Engineer: The target is the molybdopterin synthase sulfur carrier subunit from Gammaproteobacteria: MIKVLFFARVRDQVGCNELEVELPDTVSNVGAFTDLLKSRNQACRDALSNPNILVAVNQEMASSQTTVEDGDEIAYFPPVTGG

The starting antibody Fv, numbered sequentially along each chain, is: VH: QVQLVQSGAEVKKPGSSVKVSCKASGYSIRDYLMEWVRQAPGQGLEWMGIIFLKFNQLDYNQRFKGRVTITADESTSTAYMELSSLRSEDTAVYYCARSEIDHYYDMDLWGQGTLVTVSS VL: DIVMTQTPLSLSVTPGQPASISCRSSQSLRDLGRDRYLHWYLQKPGQSPQLLIYEVSNRASGVPDRFSGSGSGTDFTLKISRVEAEDVGVYYCMQALQGPFTFGQGTKLEIK

Here is the predicted structure of the unmutated complex.
């Protein structure tokens, strides 16, 4: 299970502040995991398609290539002063 | 119980630097933002910058670009603001304030303020 | 920078009477169809500022219900239904839509 956190305007777009998501064997990095979340519904797709959204894995800034493992915490948030 | 306690008043000469500390008690400074705001005598509030220690995010008011450095040390639960190349117009009370990203940067807890006086 | 303009800059009120403070932004603070980036602070004489209203209309913890906030887009209002002596001080609106975050000039409330 992955714990997913959404902050600020991302939370408002998605409609919740957290999810628990089962990690498929085929998903091993942030890019693939984000695509998995986008497939859930239009709100997730709209929120997570914004190129300015930042991502962190276990409280460390991440890129689309960053490895994701079962038990990880993944956070999606805007830059601190918005845009 | 939950509080921000700032370092004491300082008198500085023009051209020098000042570093104001802000110690947090009763909560984790990693989980909240810390903003810095100043107020010149008889004047309004001016935002200086923000740090989010959890995700190592920083931003500064460009008015102060190159003169302001904001840092934090989780191990001592203390945030710092350093202002360099001081001028007389930098005489002000400097505040640290906690805010929350999910309340869209509402500053819900303020330090007591630190008077910095810059005089020749 | 987003300019925040408060009116009036000074207010003298008889205790028990209402007060109203206007805050106008130089550009819309609406994001995702909502106005959330507008906060109000009160600075009582000799004290640090304190959060009064967050996200336009939500009272901060411990703030009496005689305080209310409203508005949208570029126009926001703080109201005090019945002013009390402890309400004296300077009221500031602040936008946090984009950096640098900016405050209004302040509105000084006094008891007459």
């Amino acid at each position: 299970m992955i714990k997913v956190l959404f902050f600020a305007r991302v939370r408002d777009q998605v409609g919740c502040n957290e999810l628990e998501v089962e990690l498929p064997d085929t998903v091993s990095n942030v890019g693939a995991f984000t695509d998995l979340l986008k497939s859930r519904n239009q709100a997730c797709r709209d929120a997570l398609s914004n190129p300015n959204i930042l991502v962190a894995v276990n409280q460390e800034m991440a890129s689309s290539q960053t490895t994701v493992e079962d038990g990880d915490e993944i956070a999606y948030f805007p830059p601190v002063t918005g845009g | 119980q939950v509080q921000l306690v700032q370092s004491g008043a300082e008198v500085k000469k023009p051209g020098s630097s000042v570093k104001v500390s802000c110690k947090a008690s009763g909560y984790s400074i990693r989980d909240y933002l810390m903003e810095w705001v100043r107020q010149a005598p008889g004047q309004g509030l001016e935002w200086m910058g923000i740090i989010f220690l959890k995700f190592n995010q920083l931003d500064y008011n460009q008015r102060f670009k190159g003169r302001v450095t904001i840092t934090a040390d989780e191990s001592t639960s203390t945030a710092y603001m350093e202002l360099s190349s001081l001028r007389s117009e930098d005489t002000a009370v400097y505040y640290c304030a906690r805010s929350e990203i999910d309340h869209y940067y509402d500053m819900d807890l303020w330090g007591q303020g630190t008077l910095v006086t810059v005089s020749s | 920078d987003i300019v925040m303009t408060q009116t009036p800059l000074s207010l003298s009120v008889t205790p028990g009477q209402p007060a109203s403070i206007s805050c106008r932004s130089s550009q819309s603070l609406r994001d995702l169809g909502r106005d959330r980036y507008l906060h109000w602070y009160l600075q009582k004489p000799g004290q640090s500022p304190q959060l009064l209203i967050y996200e336009v209309s939500n009272r901060a913890s411990g703030v009496p219900d005689r305080f209310s906030g409203s508005g949208s887009g570029t126009d926001f209002t703080l109201k005090i239904s019945r002013v009390e002596a402890e309400d004296v001080g300077v009221y500031y609106c602040m936008q946090a839509l984009q950096g640098p975050f900016t405050f209004g000039q302040g509105t000084k409330l006094e008891i007459k």

Analyst: The structures and binding effects we discuss are inferred by computation, not observed.

Engineer: Is binding preserved in the variant with heavy Y105G, light R36H and light F101N?

Analyst: No, predicted binding is greatly reduced. Heavy Tyr105 hydrogen-bonds to the backbone of target Pro79 and Val80, light Arg36 pairs with target Asp12, and light Phe101 rests against target Thr81. The variant cannot be placed reliably, so which change matters most is unclear. The starting antibody remains the working design.

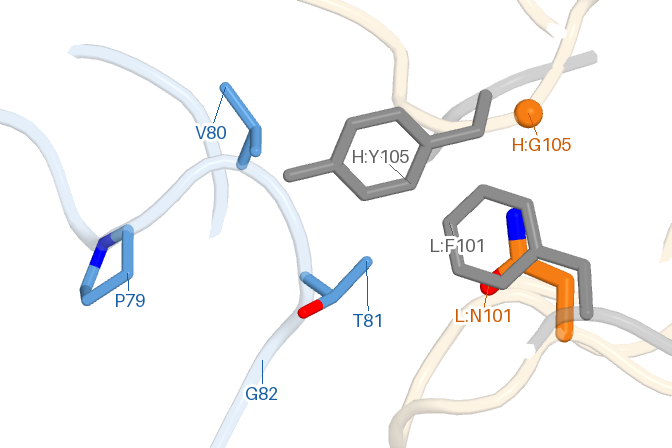
Heavy Y105G and light F101N near target Val80 and Thr81, with old side chains gray, new ones orange and target residues blue. Only one of the repeated predictions is pictured each time, with dashes for its possible hydrogen bonds; the text follows the consensus of the predictions, so the two can differ.

Engineer: If we make heavy D102E and light L32F, do we lose affinity?

Analyst: Yes, predicted affinity falls, so both are dropped. Heavy Glu102 keeps the salt bridge to target Arg11 but loses the backbone hydrogen bonds with Ala8 and Arg11, perhaps because it is longer. Light Phe32 trades contact with target Arg9 for Asp12.

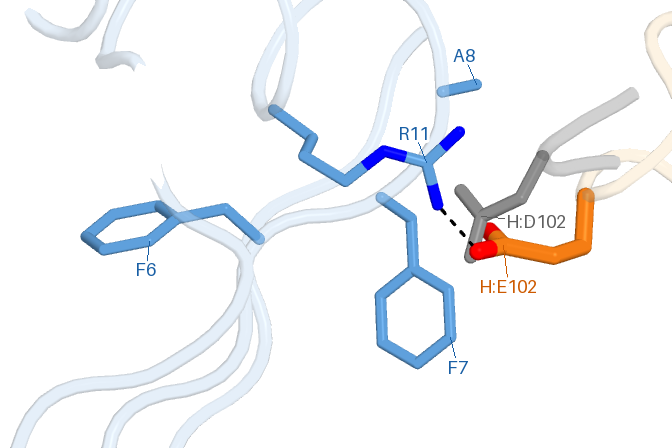
Heavy D102E beside target Ala8 and Arg11.

Engineer: Is the variant with heavy L58I and D102E a stronger binder than the working design?

Analyst: No, it is predicted to be weaker and is set aside. Heavy position 58 only grazes target Val80 with either residue. Glutamate here reaches target Phe7, Ala8 and Arg11, but again loses the backbone hydrogen bond to Arg11, a possible cause.

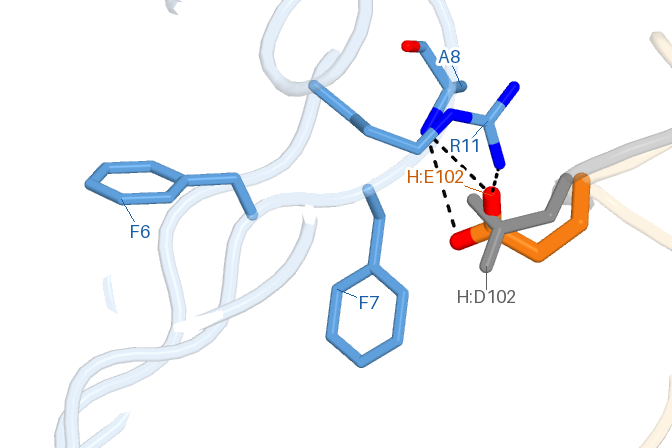
Heavy D102E with target Phe7, Ala8 and Arg11.

Engineer: Do heavy R30N, I50F and F55Y raise, lower or preserve binding?

Analyst: They lower predicted binding, and none is kept. The shorter heavy Asn30 loses arginine's hydrogen bond to target Gln59. Heavy Phe50 still meets target Val80, but heavy Phe52 and Gln57 no longer do, suggesting crowding. Heavy Tyr55 retains phenylalanine's contacts.

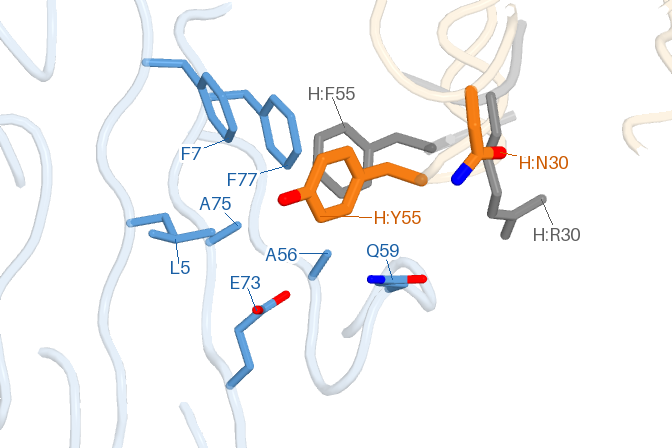
Heavy F55Y and R30N near target Phe7, Gln59 and Phe77.

Engineer: Would heavy F55V and light L32T make the antibody bind any differently?

Analyst: Yes, more weakly in the model, so we keep neither. Heavy Phe55 spans target Phe7, Ala56, Gln59, Ala75 and Phe77, whereas valine reaches only Phe77, probably leaving this largely nonpolar patch poorly covered. Light Thr32 keeps target Gln13 but loses Arg9.

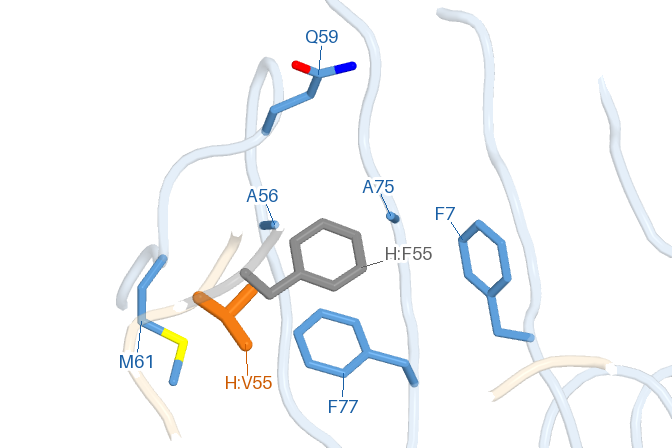
Heavy F55V facing target Phe7, Ala56, Ala75 and Phe77.

Engineer: Does the variant with heavy I50D, light Q98P and light F101G bind more tightly?

Analyst: No, computed binding is weaker, and the working design stands. Heavy Asp50 puts a charge where isoleucine lay against target Val80. Light Gly101 loses the ring contact with target Thr81, and light Pro98 loses a marginal one. Neighbouring hydrogen bonds to both target residues also disappear, suggesting a looser hold on that loop.

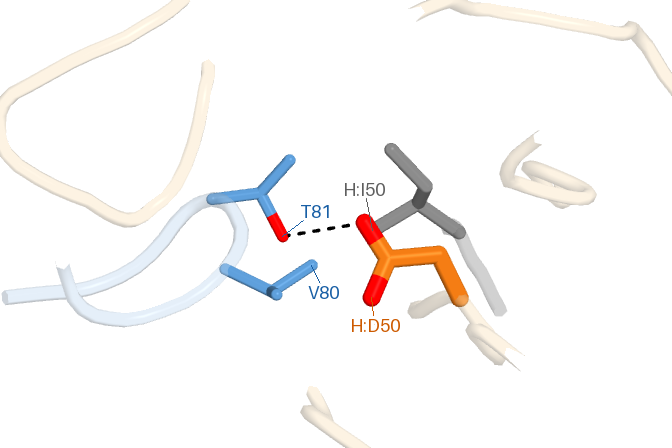
Heavy I50D beside target Val80 and Thr81.

Engineer: Is binding preserved with heavy L33M and D59I?

Analyst: No, it is predicted to drop sharply, so both are discarded. Heavy Leu33 contacts target Val80, and heavy Asp59 hydrogen-bonds to target Thr81. An isoleucine side chain cannot make that bond, though without a dependable structure this explanation is tentative.

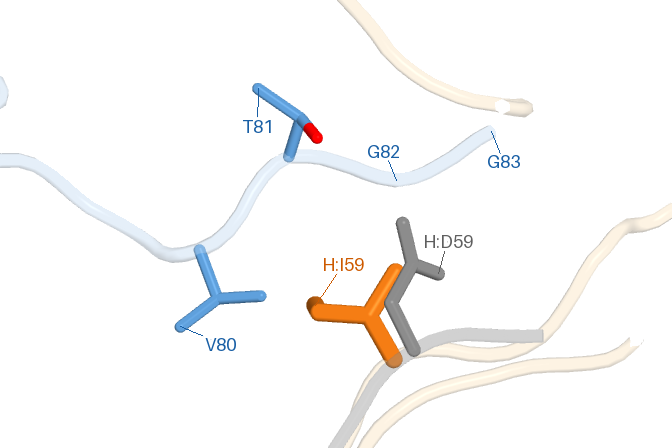
Heavy D59I near target Val80, Thr81 and Gly82.

Engineer: If we make heavy Y104R, light Y37F and light G99S, do we lose affinity?

Analyst: Yes, expected affinity falls, and none carries forward. Heavy Arg104 pairs with target Asp12, but loses tyrosine's hydrogen bonds to the Ala8 and Arg9 backbone and brings positive charge near target Arg11. Light Ser99 touches target Thr81 without glycine's backbone hydrogen bond, and light Phe37 loses a faint contact with target Arg9.

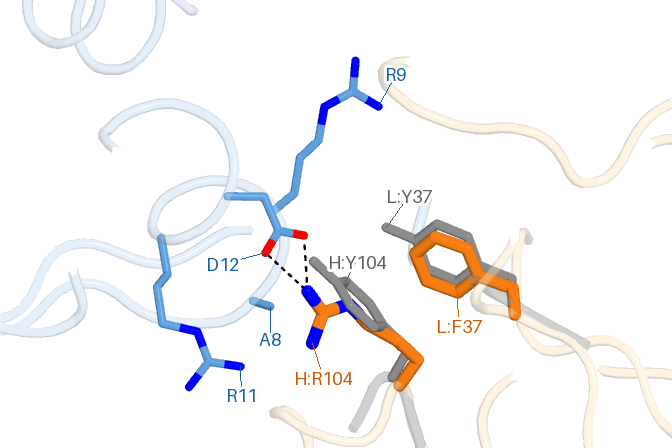
Heavy Y104R and light Y37F near target Arg9, Arg11 and Asp12.

Engineer: Is the variant with heavy I101N and light L97V a stronger binder?

Analyst: No, it is predicted to be far weaker and is dropped. Heavy Ile101 lies against target Phe7, while light Leu97 merely brushes target Thr81 and Gly82. Polar asparagine may suit the aromatic ring poorly, but no reliable bound arrangement emerges to show it.

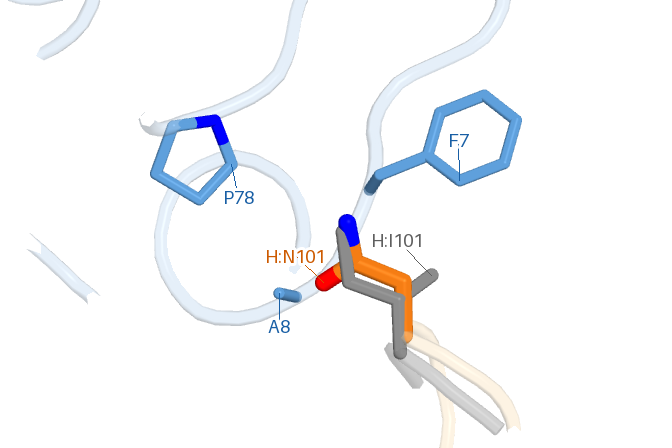
Heavy I101N beside target Phe7, Ala8 and Pro78.

Engineer: Do heavy D59S, heavy Y104M and light D31P raise, lower or preserve binding?

Analyst: They greatly lower predicted binding and are not kept. The original residues hydrogen-bond to target Thr81, hydrogen-bond around target Ala8 to Asp12, and form a salt bridge with target Arg9, respectively. Removing these polar anchors together plausibly does the damage, although the variant's placement is uncertain.

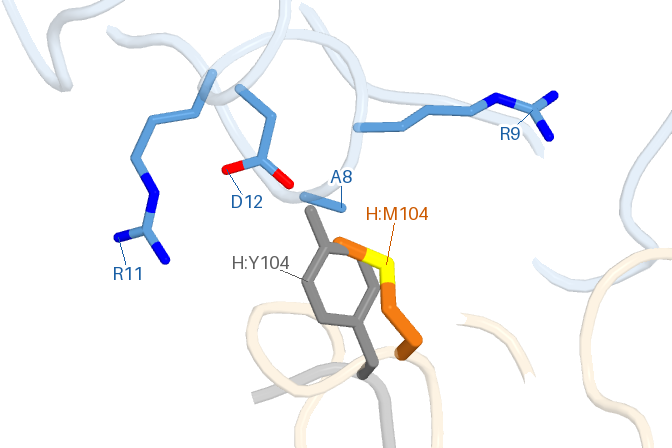
Heavy Y104M near target Ala8, Arg9 and Asp12.

Engineer: Would heavy K54L, heavy D102E and light G33D change how it binds?

Analyst: Yes, it is expected to bind more weakly, so the working design stays. Heavy Leu54 keeps lysine's contact with target Gln59, and light position 33 has no stable contact either way. Heavy Glu102 again lacks the backbone hydrogen bond to target Arg11, making it the recurring suspect, though never an isolated one.

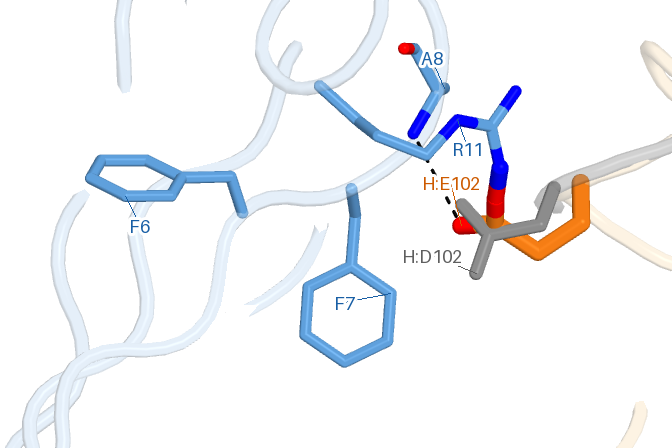
Heavy D102E alongside target Phe7, Ala8 and Arg11.

Engineer: Does the variant with heavy L58I and D102N bind more tightly?

Analyst: Yes, it is predicted to bind more tightly and becomes the working design. Heavy Ile58 still just skims target Val80. Heavy Asn102 gives up the salt bridge but keeps aspartate's backbone hydrogen bonds with target Ala8 and Arg11. The weaker variant with heavy L58I and D102E differs only at 102, so fit there seems to matter more than charge. The contacts don't explain the advantage over aspartate.

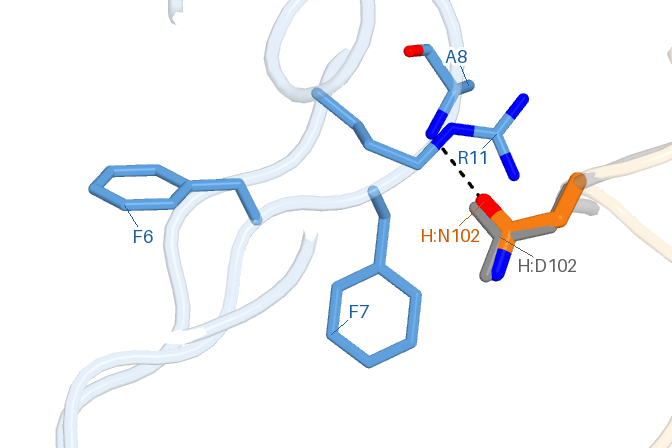
Heavy D102N beside target Ala8 and Arg11.

Engineer: Is binding preserved if we add heavy L33H and light L32W?

Analyst: No, predicted binding is severely reduced, and neither is kept. Heavy Leu33 now sits at the edge of target Val80, and light Leu32 lies against target Arg9 and Gln13. Histidine's polarity or tryptophan's bulk may fit badly, but the modelled complex is too uncertain to say.

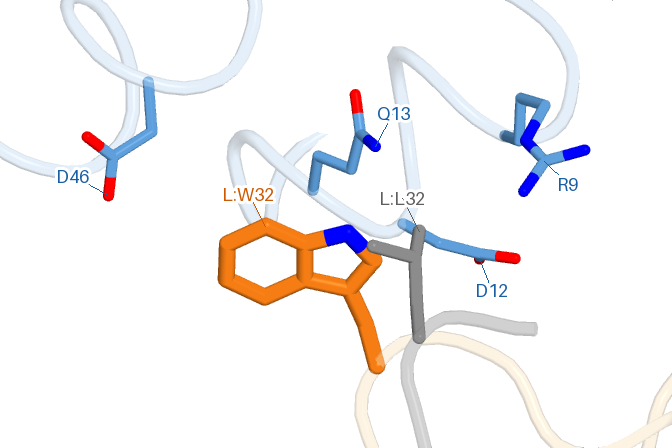
Light L32W near target Arg9, Asp12 and Gln13.

Engineer: If we make heavy F52W and N56R, do we lose affinity?

Analyst: No, we gain predicted affinity, and both join the working design. Heavy Trp52 keeps phenylalanine's contact with target Val80, and its larger ring also reaches Phe7 and Phe77. Heavy Arg56 lightly touches target Gln59 and Glu60, where asparagine had no lasting contact. The added nonpolar packing is the likelier cause, but the mutations come together.

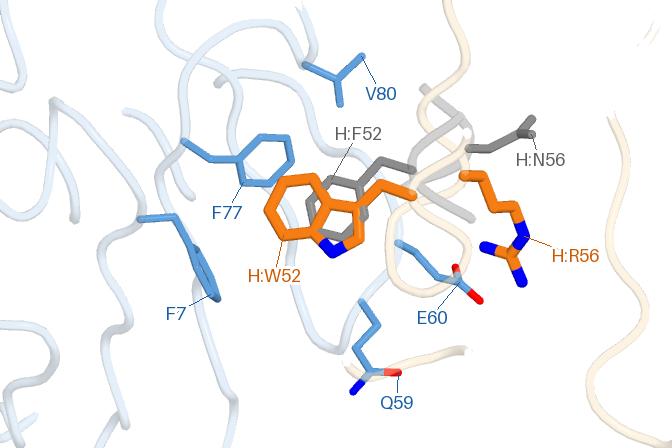
Heavy F52W and N56R with target Phe7, Glu60, Phe77 and Val80.

Engineer: Is the variant with heavy N102F and light F101S stronger than this working design?

Analyst: No, it is computed to be much weaker and is discarded. Heavy Phe102 contacts target Phe7, Arg11 and Asn17 but loses the hydrogen bond to the Ala8 backbone. Light Ser101 loses contact with target Thr81, and heavy Asp59 loses its hydrogen bond there too. Either site could be responsible.

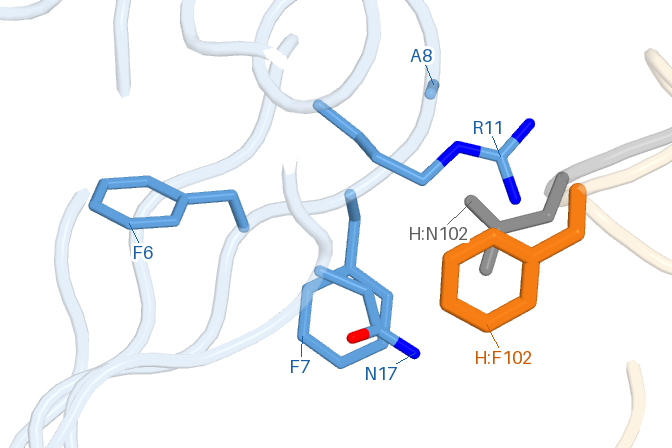
Heavy N102F near target Phe7, Ala8, Arg11 and Asn17.

Engineer: Do heavy F55Y, E100D and D106Q raise, lower or preserve binding?

Analyst: They raise predicted binding, and all are kept. Heavy Tyr55 covers the same patch as phenylalanine, while heavy positions 100 and 106 make no consistent target contact before or after. Elsewhere, heavy Arg56 gains a salt bridge to target Glu60, and heavy Tyr104 exchanges packing against target Ala8 for a hydrogen bond to Arg11. The benefit may be indirect, and heavy F55Y, also present in a weaker variant, cannot take the credit alone.

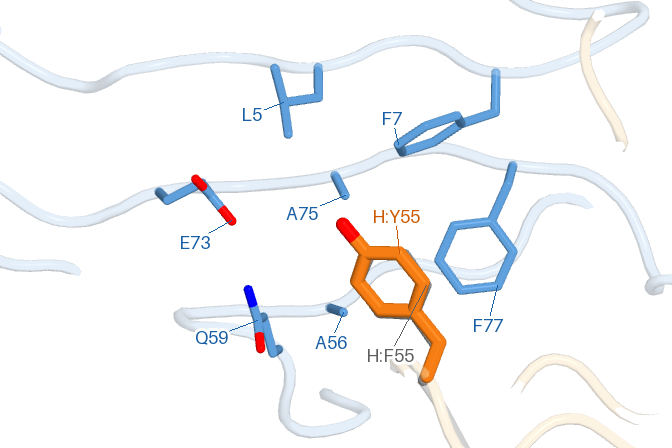
Heavy F55Y against target Phe7, Ala56, Gln59 and Phe77.

Engineer: Which design is best overall?

Analyst: The one carrying heavy F52W, F55Y, N56R, L58I, E100D, D102N and D106Q, with the light chain unchanged. It has a confidently modelled interface and is predicted to bind far better than the start: VH: QVQLVQSGAEVKKPGSSVKVSCKASGYSIRDYLMEWVRQAPGQGLEWMGIIWLKYRQIDYNQRFKGRVTITADESTSTAYMELSSLRSEDTAVYYCARSDINHYYQMDLWGQGTLVTVSS VL: DIVMTQTPLSLSVTPGQPASISCRSSQSLRDLGRDRYLHWYLQKPGQSPQLLIYEVSNRASGVPDRFSGSGSGTDFTLKISRVEAEDVGVYYCMQALQGPFTFGQGTKLEIK

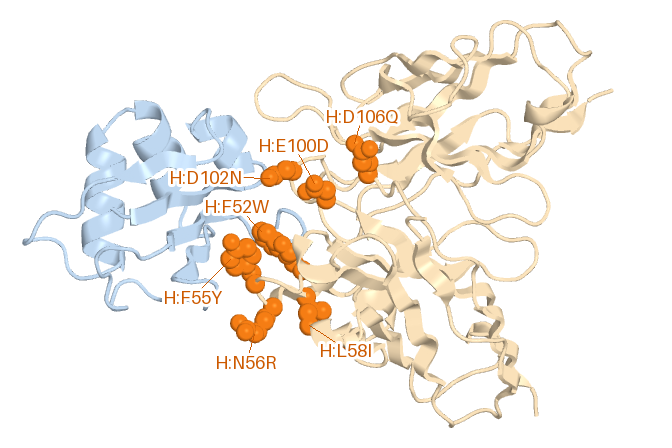
The whole final complex, with the target pale blue, the binder pale orange and the mutated side chains as orange spheres.

Engineer: What does this target want from a binder?

Analyst: The predictions favor large aromatics at heavy 52 and 55 over target Phe7 and Phe77, with nonpolar heavy Ile101 alongside. At target Val80 and Thr81, they favor packing from heavy Leu33, Trp47, Ile50 and light Phe101, plus hydrogen bonds from heavy Asp59, heavy Tyr105 and the light Gly99 backbone.

From target Ala8 to Gln13, they favor compact, neutral heavy Asn102, hydrogen-bonding heavy Tyr104 and medium-sized light Leu32. Complementary charges complete the interface: light Asp31, light Arg36 and heavy Arg56 face target Arg9, Asp12 and Glu60, respectively.

They argue against glutamate at heavy 102, extra positive charge near target Arg11, shrinking the contacting aromatics, and making nonpolar contacts polar. Because every variant combines mutations, these preferences for individual positions remain inferences.